Designing an antibody against an XRE family transcriptional regulator

The target was an XRE family transcriptional regulator from Bacillota, possibly a single domain of it. Nothing here was measured: the structures were computed, and a model judged each change's effect on binding.

Target sequence: MEIKDILSRIGFVRNQANLSARELSGRMGMSPQYMAQVESGRIVLTVEKLLEILEICNFPIDRFFSPDINDYNVDKELEKLINALSTEKKKHIIEFIKN

Starting antibody Fv: VH: EVKLHQSGAELVNPGASVKISCKAPGYSFADQFTEWVKQRPGHGLEWIGEIFPANGKTNYNEKFKDKATFTADTSSNTAYMQLSSLTSDDSAVYYCAKFRMAYWGQGTTVTVSS VL: DIELTQSPSSMYASLGERVTITCKASQDIILRLNWFQQKPGKSPKTLIYHASNLVDGVPSRFSGSGSGQDYSLIISSLEFEDMGIYYCLQRGYRGITFGGGTKLELK

Predicted starting complex, target first:
């Protein structure tokens, strides 16, 4: 994973949290241009700032580094639906997936 | 240094509304969240919520969503909090703050007469 | 919501003494902790942001440390002007929560 990929993923994470670059910069107490400059590669991003961005956006760090980050929203919806199911319905779904 | 100036103390009747202002320097107003905080003896400090003045986006603490309403006027660099349906529980000192709570206003005391 | 527990709730200290005030979070808050001071009848004044960063104009005798769930505010040599109540606060995606405060009084 290259730094370019990390910066692109930050843009994805921010957008799924419904935050503009200026809003996220303001939330962090930084200049209005901070996030735009981070995402374009003009500013070096520290690990501490990355963790702050992920917390503000409520995004799990393990999913941020996952190869399948684009599946995050689908996976989250699926988990919510599965957790609402009865044990009997869960068993039926397991049988369908195995077969 | 960011200086925030709040409107003066309010003495109000139960059931009324009050509107508190918070003026900031122009360079720090529109693109920085304005936070609102309540302080009462025995209840500590409570975050009421926030507004992003550039686009009017608000986030409210669920406890206060039916009590407080935020607005902002970028032409005057002033944020506002309106408190409605006042009761004695709303008597407190109210603060605005900016830049991740680094800078605080001087506070506005609201007293709801009984 | 994330709870912040400050210790002690009050304390006495002598001029020149090293003072340590602690703040424990109910979960890992990843250095998202501020410390502020409030003197009687005055508005709050932020001392430390992001756990260890000193706000411009705050005396260097103040410092912050910690990580995860456990954070400390340190006054290396207490001065008369340092009396007041000290609070921690944190900001997460669900909003801001505050510690209960620590009242610092001269012995």
């Amino acid at each position: 994973m290259e730094i370019k990929d990390i910066l692109s993923r930050i843009g994805f994470v921010r957008n799924q949290a419904n935050l503009s670059a200026r809003e996220l910069s303001g939330r962090m107490g930084m200049s209005p241009q901070y996030m735009a400059q981070v995402e374009s590669g003009r500013i070096v991003l520290t690990v501490e700032k990355l963790l702050e961005i992920l917390e503000i956006c409520n995004f799990p760090i393990d999913r941020f580094f996952s190869p399948d980050i684009n599946d995050y929203n689908v996976d989250k919806e699926l988990e919510k639906l599965i957790n609402a199911l009865s044990t009997e319905k869960k068993k039926h779904i397991i049988e369908f997936i195995k077969n | 240094e960011v200086k925030l100036h709040q409107s003066g103390a309010e003495l109000v009747n139960p059931g009324a509304s009050v509107k508190i202002s918070c003026k900031a320097p122009g360079y720090s107003f529109a693109d920085q969240f304005t936070e609102w905080v309540k302080q009462r003896p025995g209840h500590g400090l409570e975050w009421i919520g926030e507004i992003f003045p550039a686009n009017g986006k608000t986030n409210y603490n669920e406890k206060f969503k039916d009590k407080a309403t935020f607005t902002a006027d970028t032409s005057s660099n002033t944020a506002y909090m309106q408190l409605s349906s006042l009761t004695s529980d709303d008597s407190a000192v109210y603060y605005c703050a900016k830049f991740r709570m680094a800078y605080w206003g001087q506070g506005t005391t609201v007293t709801v007469s009984s | 919501d994330i709870e912040l527990t400050q210790s002690p709730s009050s304390m006495y200290a002598s001029l020149g003494e090293r003072v340590t005030i602690t703040c424990k979070a109910s979960q890992d808050i990843i250095l998202r902790l501020n410390w502020f001071q409030q003197k009687p009848g005055k508005s709050p004044k932020t001392l430390i942001y992001h756990a260890s960063n000193l706000v411009d104009g705050v005396p260097s005798r103040f410092s912050g440390s910690g990580s995860g769930q456990d954070y400390s505010l340190i006054i290396s040599s207490l001065e008369f002007e340092d009396m007041g109540i000290y609070y921690c606060l944190q900001r997460g995606y669900r909003g801001i929560t505050f510690g209960g405060g620590t009242k610092l009084e001269l012995k």

Antibody residues carry H: for the heavy chain or L: for the light chain, while target residues have no prefix. Numbering runs sequentially along each chain.

In the starting design, the heavy chain covered the target helix bearing R22, E23 and R27. H:D31, H:K57 and H:E50 formed salt bridges with those three residues, respectively, and H:F33 and H:F52 lay against the helix. H:R100 paired with E52 on another helix, where the light chain touched L51, E55 and the adjoining loop residue N58. Each variant was made from the best design so far, the incumbent, and compared with it.

1. H:F33->Y added a hydroxyl to a CDR-H1 ring that rested on G26 and R27. Predicted binding was weaker. The model could not place the variant reliably, so any explanation is tentative, but the site may lack room or a partner for the hydroxyl.

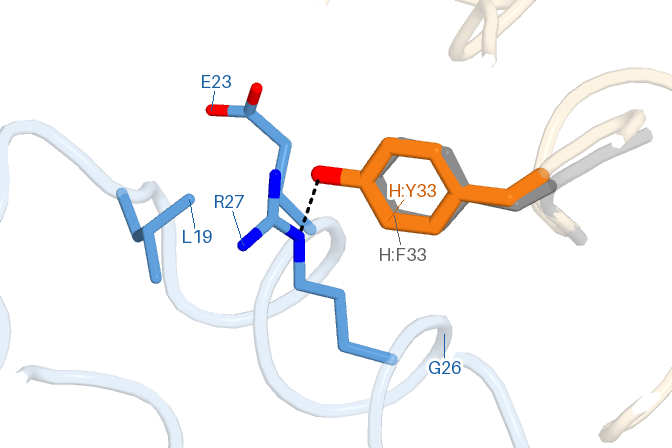
H:F33->Y near target L19, E23, G26 and R27, with the old side chain gray, the new one orange and target residues blue. Throughout, dashed lines are the polar contacts of just the one model drawn; the text follows the consensus of the predictions, so the two can differ.

2. L:L31->W enlarged a CDR-L1 residue that had no consistent contact with the target. Predicted binding stayed about the same, and the incumbent remained. Tryptophan found no lasting contact either, so its extra surface apparently went unused.

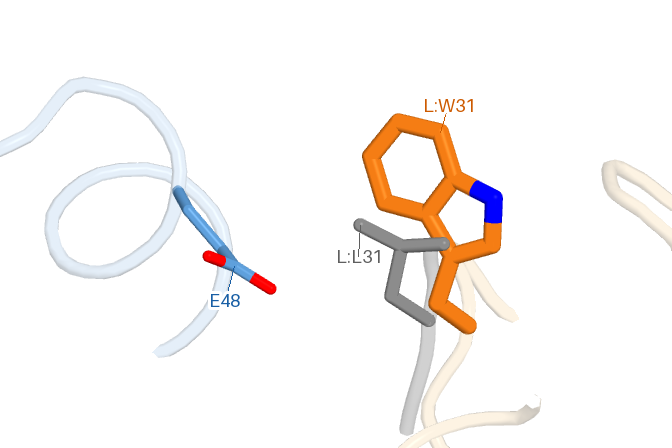
L:L31->W near target E48.

3. L:N53->K put a positive charge in CDR-L2, where asparagine had not engaged the target. Binding was predicted to be stronger, and this variant became the incumbent. The lysine formed a salt bridge with E48, probably because it had both the reach and the charge that asparagine lacked.

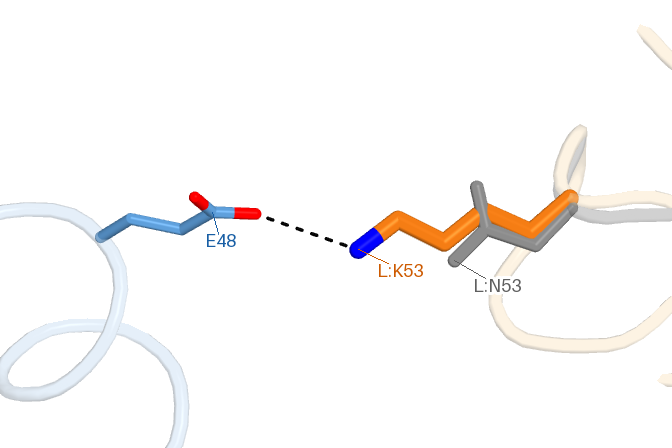
L:N53->K and target E48, with the old binder laid onto the new pose.

4. L:Y93->G removed the CDR-L3 ring that leaned on N58. The result was weaker predicted binding. Glycine only grazed N58, suggesting that the ring supplied useful packing against this target loop.

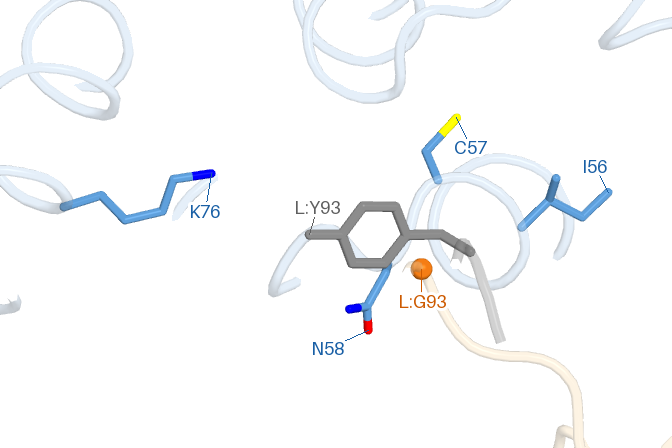
L:Y93->G near target I56, C57, N58 and K76.

5. H:N55->D replaced a CDR-H2 amide that hydrogen-bonded to E23. Predicted binding became far weaker, and no dependable pose emerged. Aspartate has nearly the same shape as asparagine, but it would offer the glutamate a repelling charge in place of a hydrogen bond donor.

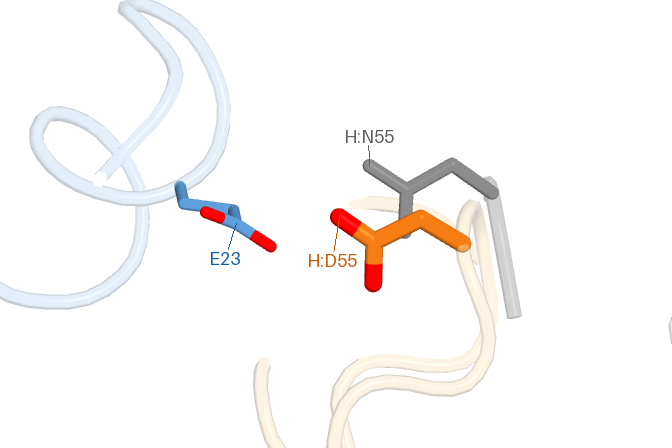
H:N55->D beside target E23.

6. H:K57->H altered a CDR-H2 lysine that lay against E23, formed a salt bridge with it and hydrogen-bonded to the N18 backbone. Predicted binding was essentially unchanged, so lysine stayed. Histidine still rested on E23 and made a hydrogen bond to it, which suggests that a well-placed polar contact could stand in for the salt bridge.

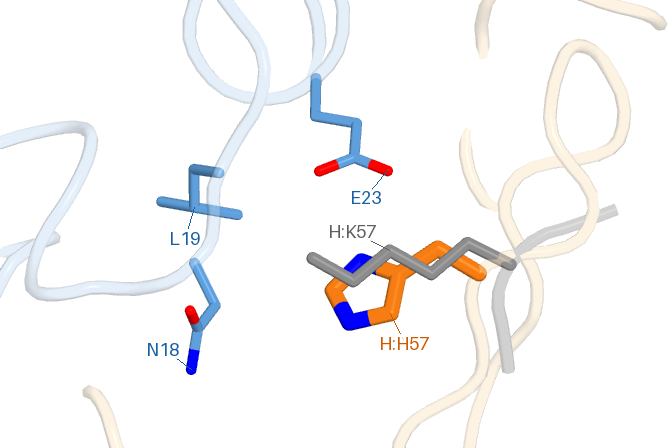
H:K57->H near target N18, L19 and E23.

7. H:E50->Y exchanged the CDR-H2 glutamate that paired with R27 for an aromatic residue. The model predicted far weaker binding and gave no trustworthy pose. Losing the charge partner of R27 was a likely cause, although crowding by the ring may have contributed.

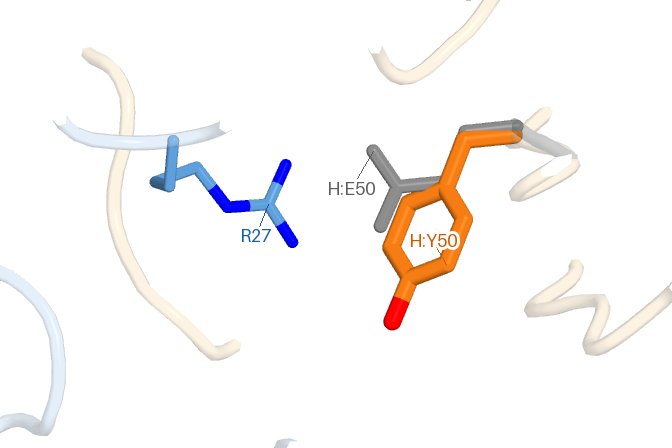
H:E50->Y and target R27, with the variant laid onto the earlier design's pose.

8. L:R91->Y replaced a CDR-L3 arginine that pressed against R27 despite their shared positive charge. Predicted binding was far weaker, and the variant's placement was uncertain. Arginines can stack against each other, and that fit may have been worth more than relief from the repulsion.

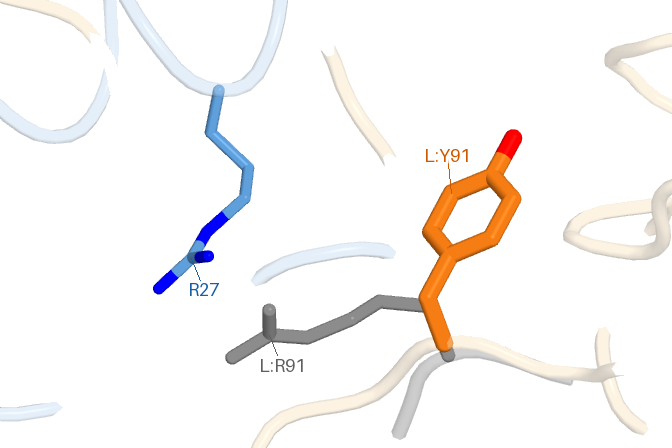
L:R91->Y and target R27, with the variant laid onto the earlier design's pose.

9. L:R32->L shortened and neutralized a CDR-L1 residue that lay against E55, though the incumbent no longer showed their original salt bridge. Predicted binding grew stronger, making this the new incumbent. Leucine touched E55 and I56, the backbones of L:L32 and L:I30 hydrogen-bonded to E55, and L:L31 now reached L51 and E52. Removing the long arginine probably let the whole loop settle against the helix.

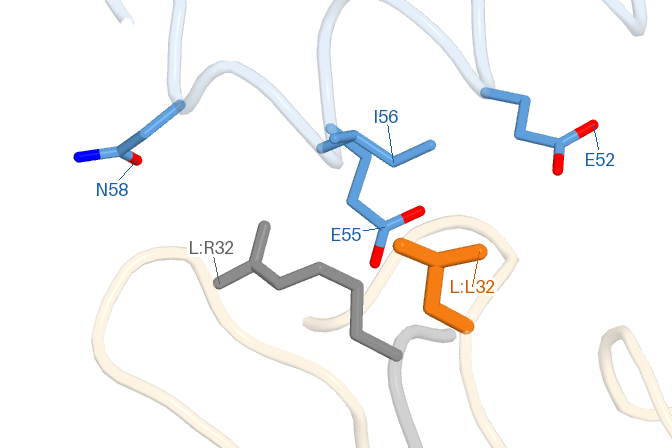
L:R32->L near target E52, E55, I56 and N58.

10. H:K57->Y revisited the lysine that engaged E23 and the N18 backbone. This time predicted binding was far weaker, with no convincing pose. Since histidine had been tolerated, losing the charge seemed an insufficient explanation; tyrosine may have been too large, or held its polar group in the wrong place.

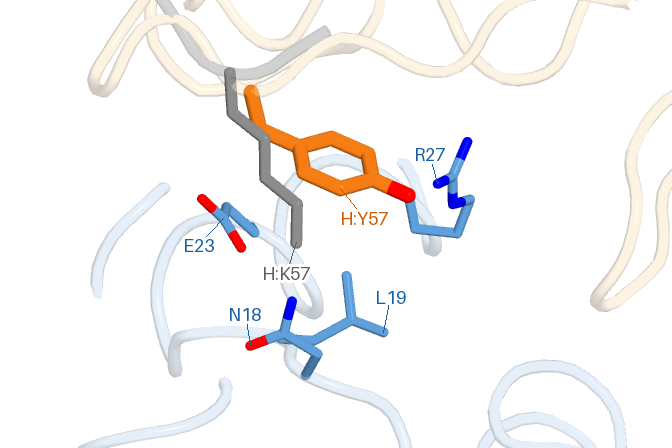
H:K57->Y near target N18, L19, E23 and R27, with the variant laid onto the earlier design's pose.

11. L:Y93->G was tried again in the newer incumbent, where the tyrosine touched A17 as well as N58. Far weaker binding was predicted. Glycine merely brushed I56, and the losses spread: H:Q32 lost its hydrogen bond to the M30 backbone, L:I30 its bond to E55, and L:L31 its contact with L51. The ring apparently helped to seat both chains.

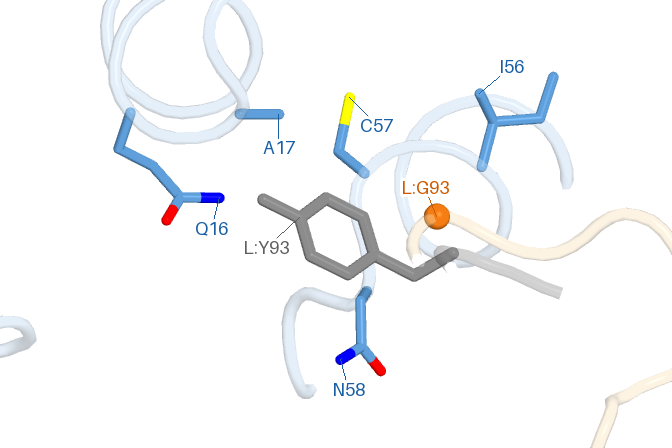
L:Y93->G near target Q16, A17, I56, C57 and N58.

12. H:F33->L substituted a smaller aliphatic side chain for the ring, which by then lay on E23 and R27. Predicted binding weakened. Leucine kept only R27, neighboring residues traded contacts, and a salt bridge between H:E35 and R27 disappeared. With tyrosine also disfavored, the site seemed to suit a flat ring without a polar tip.

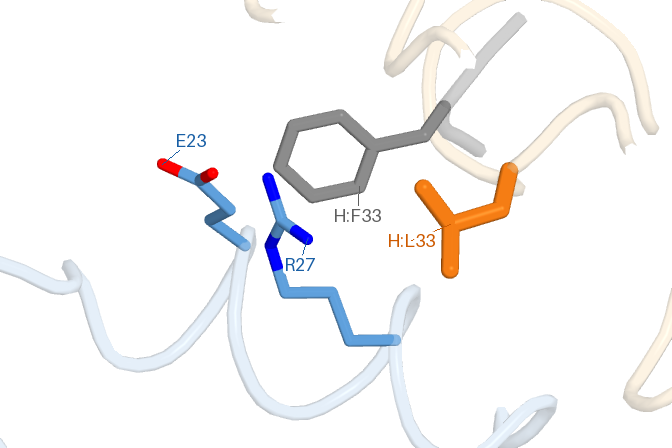
H:F33->L beside target E23 and R27.

13. H:F99->G stripped the side chain from a CDR-H3 residue that scarcely reached G29. Predicted binding held about level, and the replacement was not kept. Glycine made no stable contact, and H:Q32 lost its contacts with G26 and the M30 backbone. Those interactions, like the ring itself, may have contributed little.

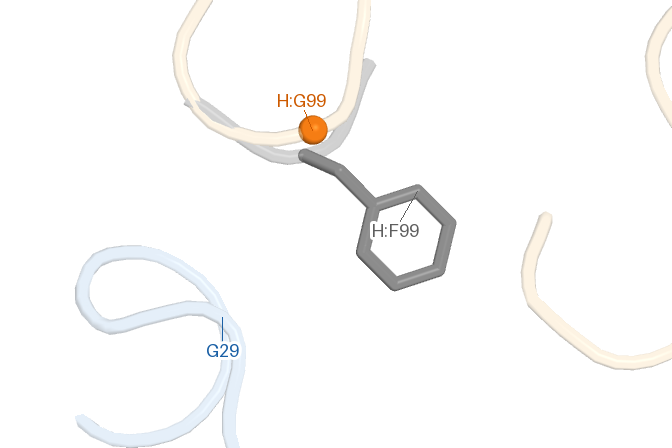
H:F99->G near target G29.

14. L:R91->G removed the arginine lying against R27 without adding bulk. Predicted binding was far weaker. Glycine no longer engaged the target, and although H:R100 gained contact with R27 and a salt bridge to E52, the light chain lost contacts with L51, E52 and A17. Because both large and small replacements fared poorly, the arginine's particular fit probably mattered, perhaps in positioning the light chain.

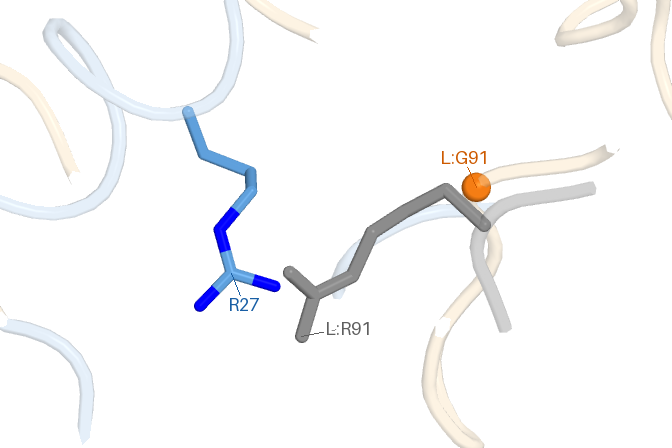
L:R91->G beside target R27.

15. H:R100->H shortened a CDR-H3 residue that rested on M28. Binding was predicted to be weaker. Histidine touched R27 and M28 and hydrogen-bonded to the R27 backbone, so the direct contacts did not explain the decline. Arginine's positive charge near E52 may have helped even without a persistent salt bridge.

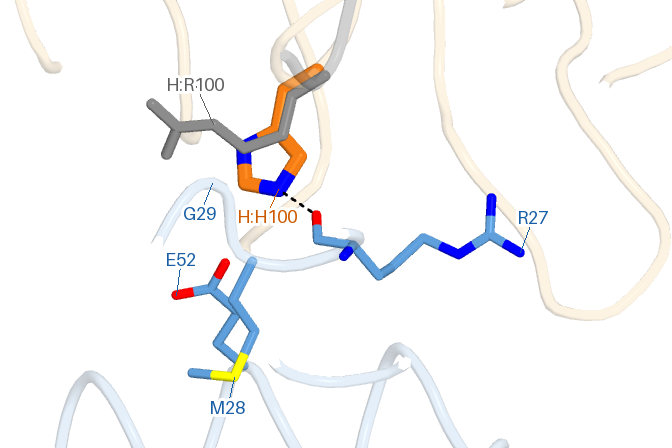
H:R100->H near target R27, M28, G29 and E52.

16. L:L32->G removed the leucine side chain that touched E55 and I56, at a position whose backbone hydrogen-bonded to E55. There was no appreciable change in predicted binding, and leucine was retained. Glycine preserved the backbone bond, while H:R100 regained its salt bridge to E52. The earlier gain here therefore probably owed more to removing arginine than to leucine's own packing.

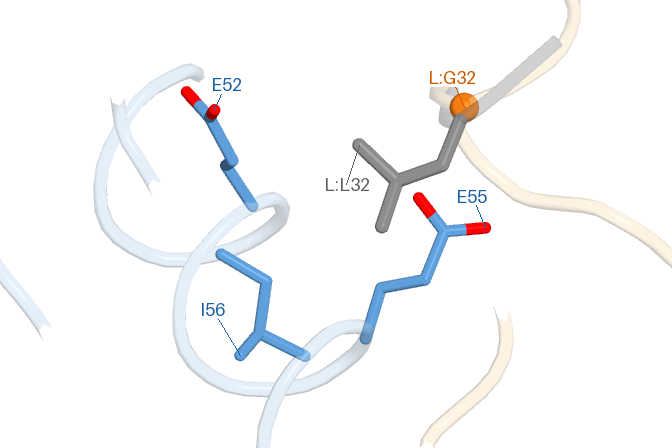
L:L32->G near target E52, E55 and I56.

17. L:A51->I enlarged a CDR-L2 residue that sat clear of the target. Predicted binding was stronger, and the variant took over as the incumbent. Isoleucine made no regular target contact either, and L:L31 lost its contact with target L51. The contacts did not account for the gain, though an indirect effect on loop shape was possible.

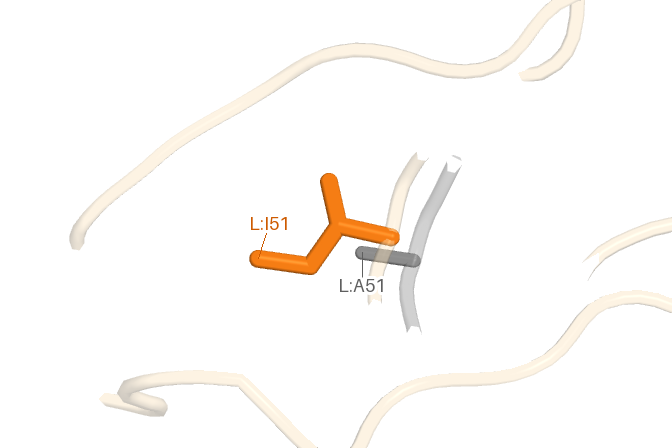
L:A51->I, with no target residue close enough to be drawn.

The best design overall carried L:N53->K + L:R32->L + L:A51->I. Its predicted binding was far stronger than that of the starting design, and its interface was modelled with confidence.

Final antibody Fv: VH: EVKLHQSGAELVNPGASVKISCKAPGYSFADQFTEWVKQRPGHGLEWIGEIFPANGKTNYNEKFKDKATFTADTSSNTAYMQLSSLTSDDSAVYYCAKFRMAYWGQGTTVTVSS VL: DIELTQSPSSMYASLGERVTITCKASQDIILLLNWFQQKPGKSPKTLIYHISKLVDGVPSRFSGSGSGQDYSLIISSLEFEDMGIYYCLQRGYRGITFGGGTKLELK

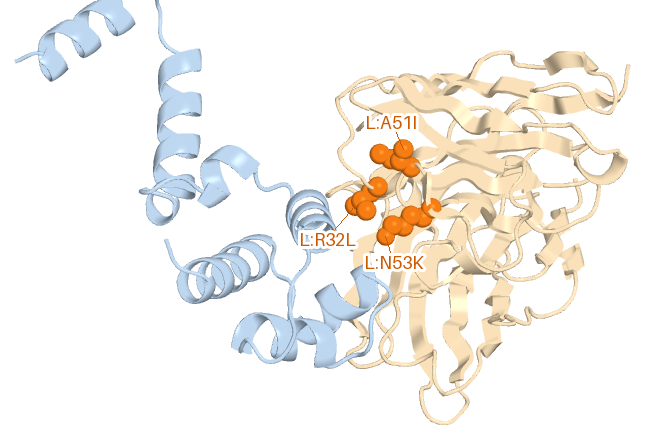
The final complex, with the target pale blue, the binder pale orange and side chains that differ from the start shown as orange spheres.

Against this target, the predictions favored a closely fitted setting for R27: an acid at H:50, accompanied by H:E35, with phenylalanine at H:33 and arginine at L:91. E23 was best served by hydrogen bond donors, namely asparagine at H:55 and lysine or histidine at H:57. Tyrosine at L:93 covered the A17 and N58 patch, and arginine was preferred to histidine at H:100.

Along the acidic helix, the predictions favored lysine at L:53 to reach E48, and leucine or glycine at L:32, with the CDR-L1 backbone bonding to E55. Isoleucine at L:51 helped for reasons that remained unclear. The changes to avoid were an acid facing E23, tyrosine at H:33, H:50, H:57 or L:91, leucine at H:33, and glycine at L:91 or L:93.